# Reading a minibinder interface on a Xanthomonas acyltransferase

The target, a toxin-activating lysine-acyltransferase from Xanthomonas (possibly one domain of it): MILQASPDYASFSEKLGAIFDVCSRVKAYRGISLLNLRVWLVPAIELNQVVIFYDVTGAATAYFAWAYLNEQESLRFVQDSGAPLSHHQRLEGEQFWITDLVATTGAFPLVKQYIRNVLMREVETVRYKKRRAHRFVCLKAEIEG

The starting binder, 81 residues long: MSNEEIEKLIEFVEALERPVIEVYRKVLQKFREAMQALAENGGSKEQKKEVRKEFRKARKPIYKVLKALYDILQALEALLQ

Structure prediction before any mutation:
Amino acid sequence: MILQASPDYASFSEKLGAIFDVCSRVKAYRGISLLNLRVWLVPAIELNQVVIFYDVTGAATAYFAWAYLNEQESLRFVQDSGAPLSHHQRLEGEQFWITDLVATTGAFPLVKQYIRNVLMREVETVRYKKRRAHRFVCLKAEIEG
Amino acid sequence: MSNEEIEKLIEFVEALERPVIEVYRKVLQKFREAMQALAENGGSKEQKKEVRKEFRKARKPIYKVLKALYDILQALEALLQ
Repeated sequence: MILQASPDYASFSEKLGAIFDVCSRVKAYRGISLLNLRVWLVPAIELNQVVIFYDVTGAATAYFAWAYLNEQESLRFVQDSGAPLSHHQRLEGEQFWITDLVATTGAFPLVKQYIRNVLMREVETVRYKKRRAHRFVCLKAEIEG
Repeated sequence: MSNEEIEKLIEFVEALERPVIEVYRKVLQKFREAMQALAENGGSKEQKKEVRKEFRKARKPIYKVLKALYDILQALEALLQ
């Protein structure tokens, strides 16, 4: 399976529709309210903090959202990742976090590959929270030897 | 002030967010272009750190304005009955 990341120029409506399509096909996200979907995603989409992945047929298969969180927001996120983040909160820190990652069956390994091979060329350290854990994972850019 | 008037003010403040967000999008694009250029031209670790530092500095005035607008929105929401 070959995934293509969304171009930065896709419209707000295109990005929102793709993310809705992904979420509707993943069991854990199928039952969230439209309000929750909106408050979690709108600031991220507006700030260009979303990467969407498409398969060769053009169907959206995964996405992730990211933010720069300060120490206070990072601690809050570790404790409760369901709380929405406002526009300013997504910009104000030095810690790069993947704040949300949703993938249909089979897409997650390719998203990980994108993170390692593309995203980490510009971001030195990537943090994310494993579901069901009060721990975070810190990925550092590898030094090529 | 009526709920209708408060809601119109909320819409006005939300509209003010858009040009601020556009400034951020330009800052983000410039950061990505600089990082891509360094990756393509064998930029040093120190050069990348400097670009990241400039990105952090450029974000600061932007999120301060967005926070001020957010605080105004919270105050307006609190006035709704």

The binder's first and second helices lie across a target site that includes Ile45 to Asn48, the strand residues Trp66 and Tyr68, the stretch from Ser86 to Glu94, and Asp8 and Glu122. All structures and binding outcomes here are computed, with no laboratory measurement behind them.

Each round makes substitutions in the parent sequence, meaning the best binder so far.

## Round 1

What happens when phenylalanine 31 to leucine and arginine 32 to alanine are combined in the first helix?

Result: The variant ranks lower. Arg32's salt bridges to target Asp8 and Glu122 vanish, as does Phe31's faint contact with Glu122. Binder Arg52 gains a salt bridge to Glu122, but Ile21, Leu28 and Met35 lose packing. Neither substitution can be blamed alone.

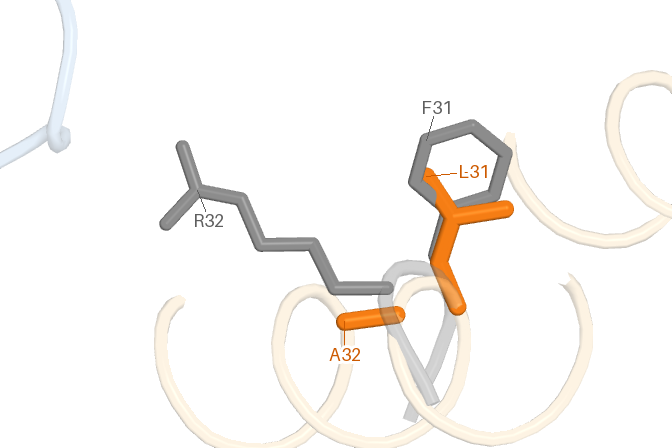
Arginine 32 to alanine and phenylalanine 31 to leucine, with the old binder laid onto the new pose, old side chains gray, new ones orange, and no target residue (blue in close-ups) near enough to draw. The close-ups each come from a single predicted structure, whose polar contacts are dashed; a bond that most other predictions lack is treated as absent in the text.

## Round 2

Does glutamine 29 to leucine, in the first helix, matter?

Result: Predicted binding is about the same. Both side chains only graze target Asp8, which suggests a peripheral position.

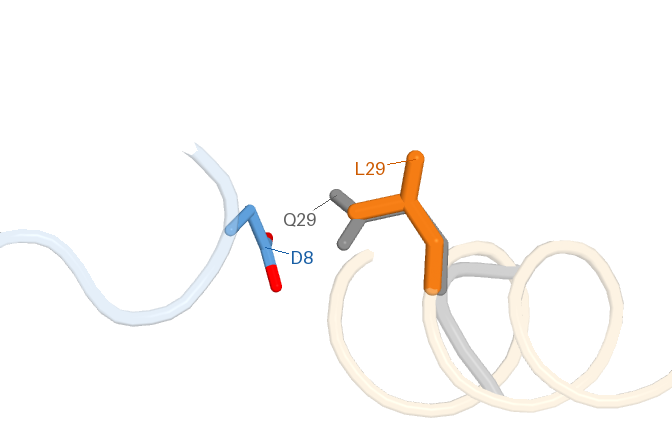
Glutamine 29 to leucine, with target Asp8.

## Round 3

How does the binder fare with phenylalanine 31 to tryptophan in the first helix and phenylalanine 55 to methionine in the second?

Result: It is a poorer predicted binder. Trp31 finds no lasting contact, and Met55 only brushes target Tyr68, against which Phe55 rested. Binder Leu28 also leaves target Asn48. The lost ring-to-ring contact may matter, though this pair cannot establish that.

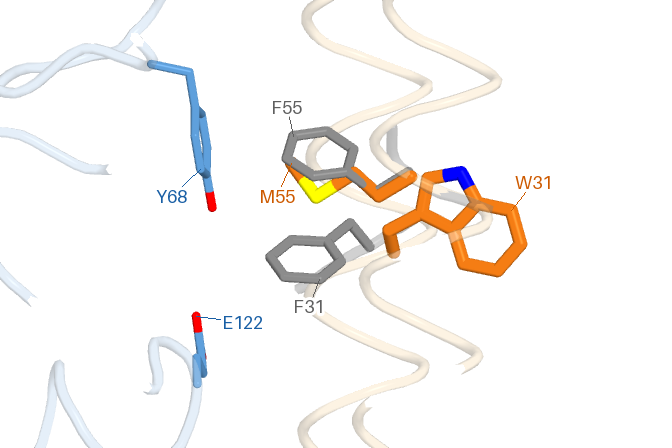
Phenylalanine 55 to methionine and phenylalanine 31 to tryptophan, with target Tyr68 and Glu122.

## Round 4

What follows from arginine 32 to lysine, in the first helix?

Result: The ranking is essentially unchanged. Lysine keeps the positive charge but gives up the salt bridges to target Asp8 and Glu122, merely skimming the latter. Those bridges seem dispensable.

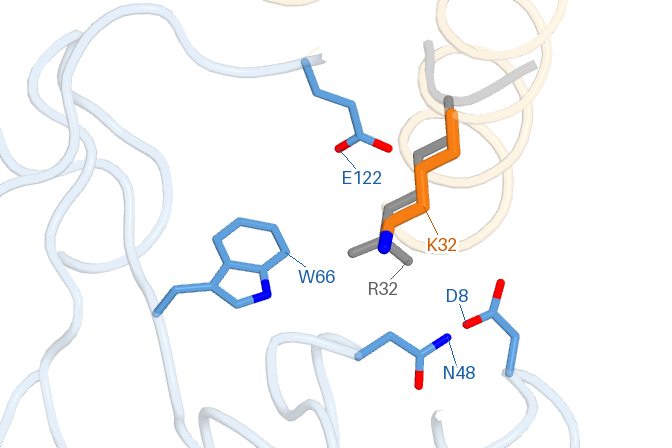
Arginine 32 to lysine, with target Asp8, Asn48, Trp66 and Glu122.

## Round 5

What does tyrosine 70 to histidine do in the second helix?

Result: The variant is about as likely to bind, by the model. The smaller ring still meets target His88 but no longer reaches Ser86, a contact that apparently adds little.

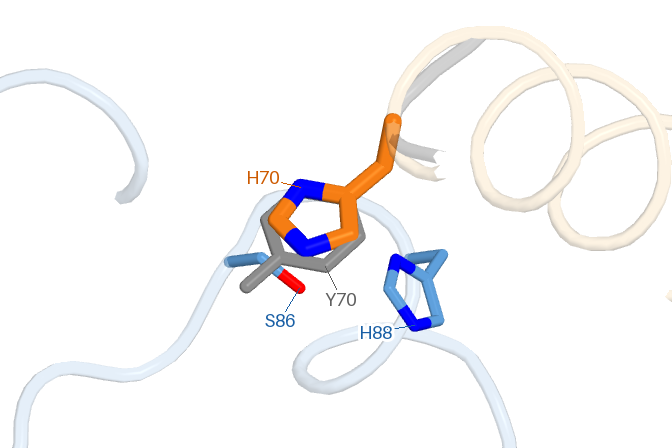
Tyrosine 70 to histidine, with target Ser86 and His88.

## Round 6

And lysine 67 to phenylalanine, in the same helix?

Result: This variant is far less likely to bind, by the model. Lys67 lies against target His88, whereas the variant cannot be placed on the target with confidence. A rigid ring may not fit where a flexible, charged chain did, but there are no reliable new contacts to explain the drop.

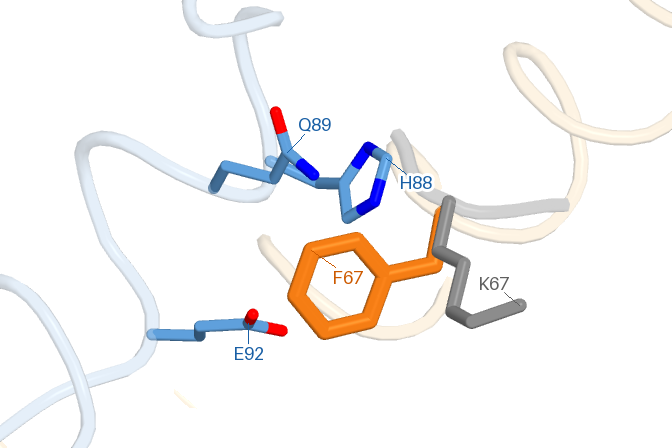
Lysine 67 to phenylalanine, with the variant laid onto the earlier pose beside target His88, Gln89 and Glu92.

## Round 7

What is the effect of tyrosine 63 to glutamate, in the second helix?

Result: The substitution is predicted to diminish binding. Glutamate keeps tyrosine's contacts with target His88, Leu91 and Glu92, but brings a negative charge close to Glu92. Repulsion is the likely cost.

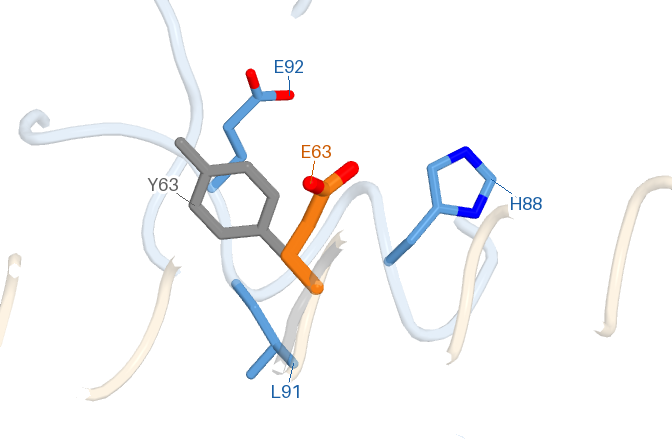
Tyrosine 63 to glutamate, with target His88, Leu91 and Glu92.

## Round 8

Does glutamate 17 to threonine, in the first helix, make a difference?

Result: The variant ranks level with the parent sequence. A fleeting contact with target His87 disappears, along with binder Arg32's salt bridge to Asp8. Neither appears essential.

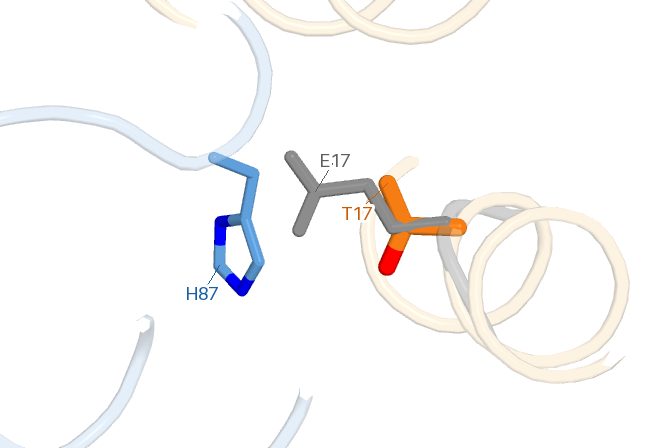
Glutamate 17 to threonine, with target His87.

## Round 9

How does tyrosine 63 to phenylalanine compare?

Result: Expected binding stays much as it was. The ring remains against target His88 and Glu92 while losing Leu91, so tyrosine's hydroxyl seems unnecessary.

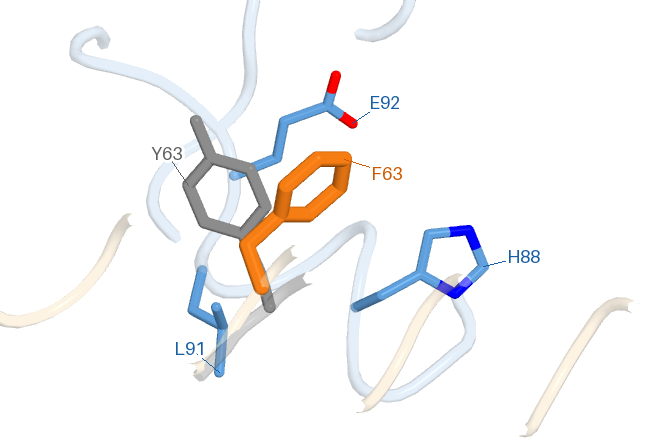
Tyrosine 63 to phenylalanine, with target His88, Leu91 and Glu92.

## Round 10

What comes of leucine 28 to glutamine, in the first helix?

Result: It is predicted to boost binding, and the variant becomes the parent sequence. Leucine rested against target Asn48 and Trp66. Glutamine leaves Trp66, stays with Asn48 and hydrogen-bonds to the backbone of Leu47. Its amide probably helps by satisfying a polar backbone group, which leucine's side chain cannot do.

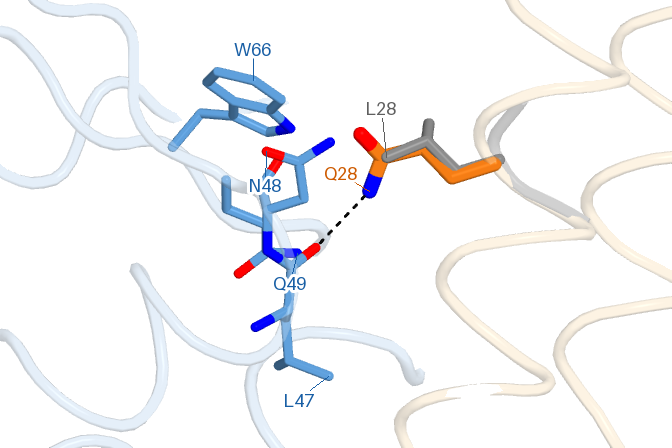
Leucine 28 to glutamine, with target Leu47, Asn48, Gln49 and Trp66.

## Round 11

What if arginine 56 to tyrosine and tyrosine 63 to alanine are made together in the second helix?

Result: The variant is a better predicted binder, and both substitutions join Gln28 in the parent sequence. Tyr56 gives up arginine's salt bridge to target Glu94 but lies across Gly93 and Glu94. Ala63 keeps Leu91 and Glu92 while releasing His88, and binder Arg52 now meets target Glu124. A flat ring may suit the loop, and a small residue may let the helix settle, but the credit cannot be divided.

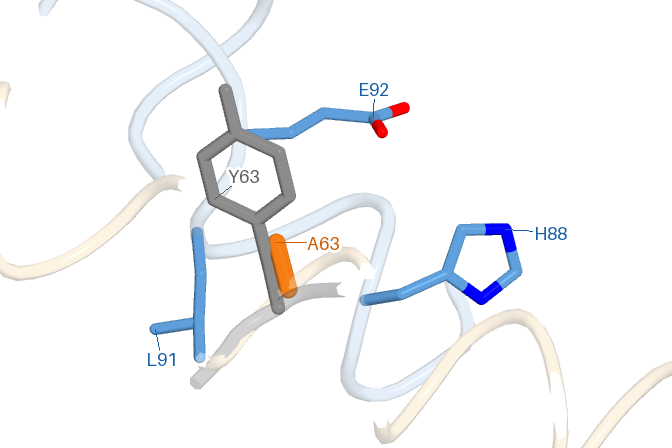
Tyrosine 63 to alanine, with target His88, Leu91 and Glu92.

## Round 12

How do tyrosine 56 to leucine and leucine 66 to lysine, both in the second helix, affect the design?

Result: A weaker binder is expected. Leu56 touches target Glu94 but misses Gly93, while Lys66 retains His87 and His88. Binder Ile21 loses target Leu47, and Tyr70 loses Ser86. Reduced loop coverage or a charge replacing a hydrophobic side chain could be responsible.

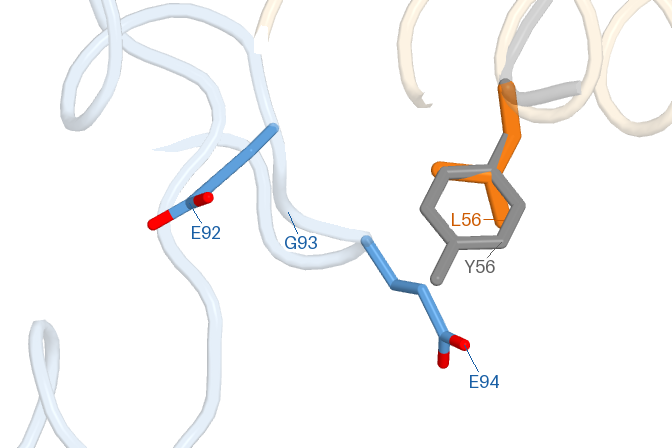
Tyrosine 56 to leucine, with target Glu92, Gly93 and Glu94.

## Round 13

What about alanine 63 to asparagine?

Result: The variant ranks lower. Asparagine keeps target Leu91 and trades Glu92 for His88, while binder Tyr56 shifts from target Gly93 to Tyr68. As with glutamate, a polar group close to the helix seems ill suited to this spot beside Leu91.

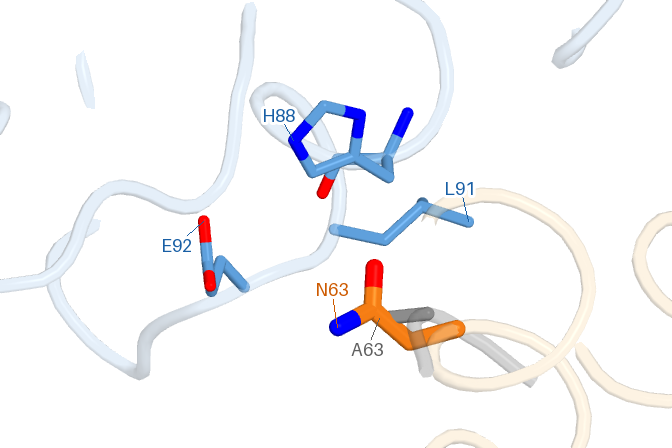
Alanine 63 to asparagine, with target His88, Leu91 and Glu92.

## Round 14

Where does arginine 32 to phenylalanine leave the binder?

Result: It is about equally likely to bind, by the model. In this parent sequence, Arg32 pairs with target Asp8 and leans on Trp66; phenylalanine keeps only Trp66. New contacts may compensate: binder Arg25 meets target Leu47, Arg59 packs against Leu91, and Arg52 forms a salt bridge with Glu124.

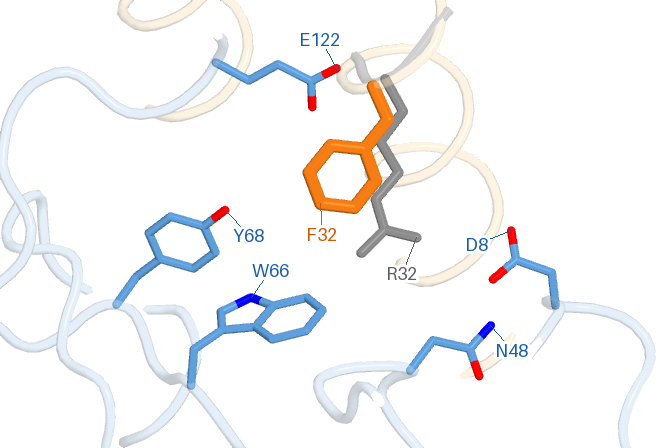
Arginine 32 to phenylalanine, with target Asp8, Asn48, Trp66, Tyr68 and Glu122.

## Round 15

What does phenylalanine 55 to methionine do on its own?

Result: Binding is predicted to diminish. Methionine fails to hold target Tyr68, and binder Gln28 loses its hydrogen bond to the Leu47 backbone. With the substitution isolated, the inference is firmer that the aromatic ring helps seat the binder.

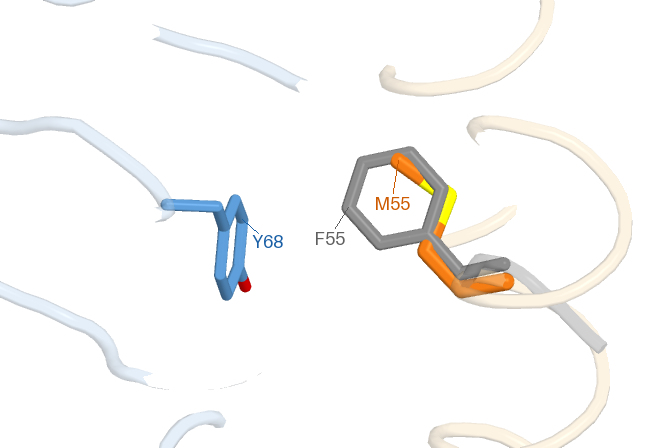
Phenylalanine 55 to methionine, with target Tyr68.

## Round 16

What follows from isoleucine 21 to valine in the first helix, with arginine 52 to glutamate in the second?

Result: This is a poorer predicted binder. The shorter valine keeps target Glu46 and Leu47 but loses His87. Glu52 forfeits arginine's hydrogen bond to the target's Glu122 backbone and sets a like charge near Glu124. Either substitution could account for the decline.

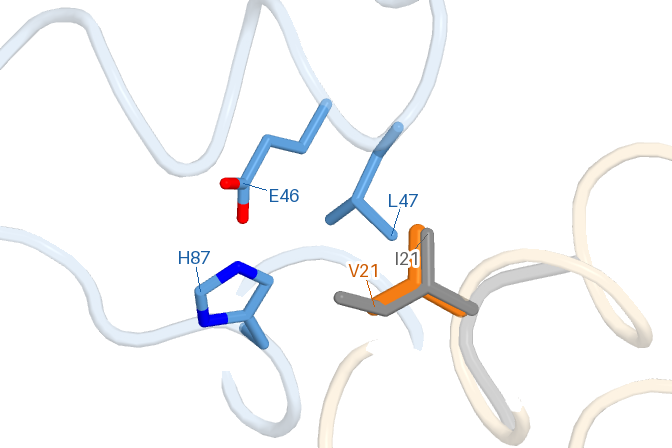
Isoleucine 21 to valine, with target Glu46, Leu47 and His87.

## Round 17

How does arginine 25 to asparagine in the first helix combine with leucine 66 to tyrosine in the second?

Result: The pair ranks below the parent sequence. Asn25 keeps the hydrogen bond to the target's Glu46 backbone and adds one to Asn48, but loses arginine's packing against Glu46. Tyr66 hydrogen-bonds to target His87 yet leaves His88, and binder Ala63 moves from Leu91 to His88. The new hydrogen bonds may not repay the lost packing.

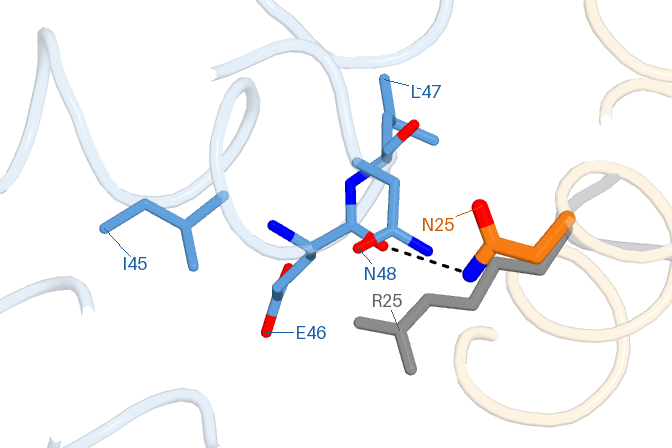
Arginine 25 to asparagine, with target Ile45, Glu46, Leu47 and Asn48.

## Round 18

What does arginine 32 to lysine do in the current parent sequence?

Result: Predicted binding holds roughly steady. Lysine preserves the salt bridge to target Asp8 but leaves Trp66, while binder Arg25 gains contact with Asn48. Position 32 again looks tolerant.

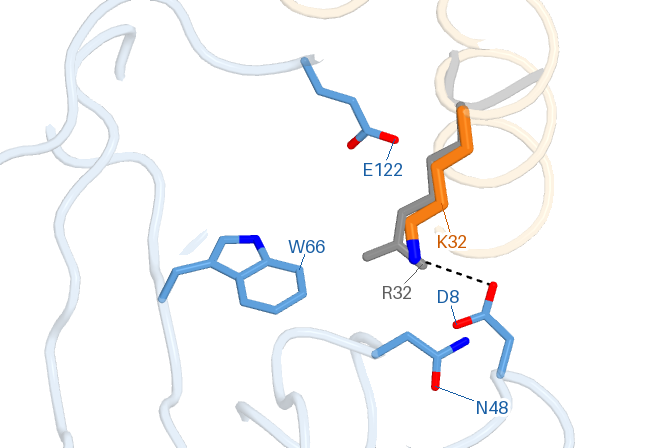
Arginine 32 to lysine, with target Asp8, Asn48, Trp66 and Glu122.

## The best design

The best sequence comes from round 11: MSNEEIEKLIEFVEALERPVIEVYRKVQQKFREAMQALAENGGSKEQKKEVRKEFYKARKPIAKVLKALYDILQALEALLQ

It carries leucine 28 to glutamine, arginine 56 to tyrosine and tyrosine 63 to alanine. It ranks far above the starting binder, with a confidently predicted interface.

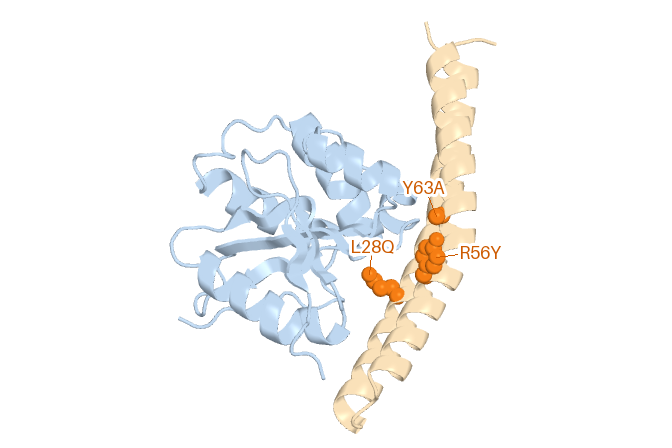
The whole final complex, with the target pale blue, the binder pale orange and the side chains that differ from the start as orange spheres.

## What this target wants

On the binder's first helix, the predictions favor glutamine at 28, hydrogen-bonding to the target backbone at Leu47 and Asn48. Ile21 and Arg25 sit nearby against target Glu46, though each was changed only in a pair. Position 32 accepts arginine, lysine or phenylalanine, and positions 17 and 29 tolerate the substitutions tried.

On the second helix, they favor phenylalanine at 55 against target Tyr68, and tyrosine at 56 over Gly93 and Glu94 together with alanine at 63 beside Leu91. Leu66, Lys67 and a ring at 70 gather around target His88, while Arg52 reaches the Glu122 backbone. Binder Tyr24, Met35, Lys48 and Arg59 also contact the target, but remain untested.

The predictions disfavor phenylalanine at 67 most strongly, and also methionine at 55 and glutamate or asparagine at 63. They suggest keeping negative charge away from target Glu92 and, less certainly, Glu124.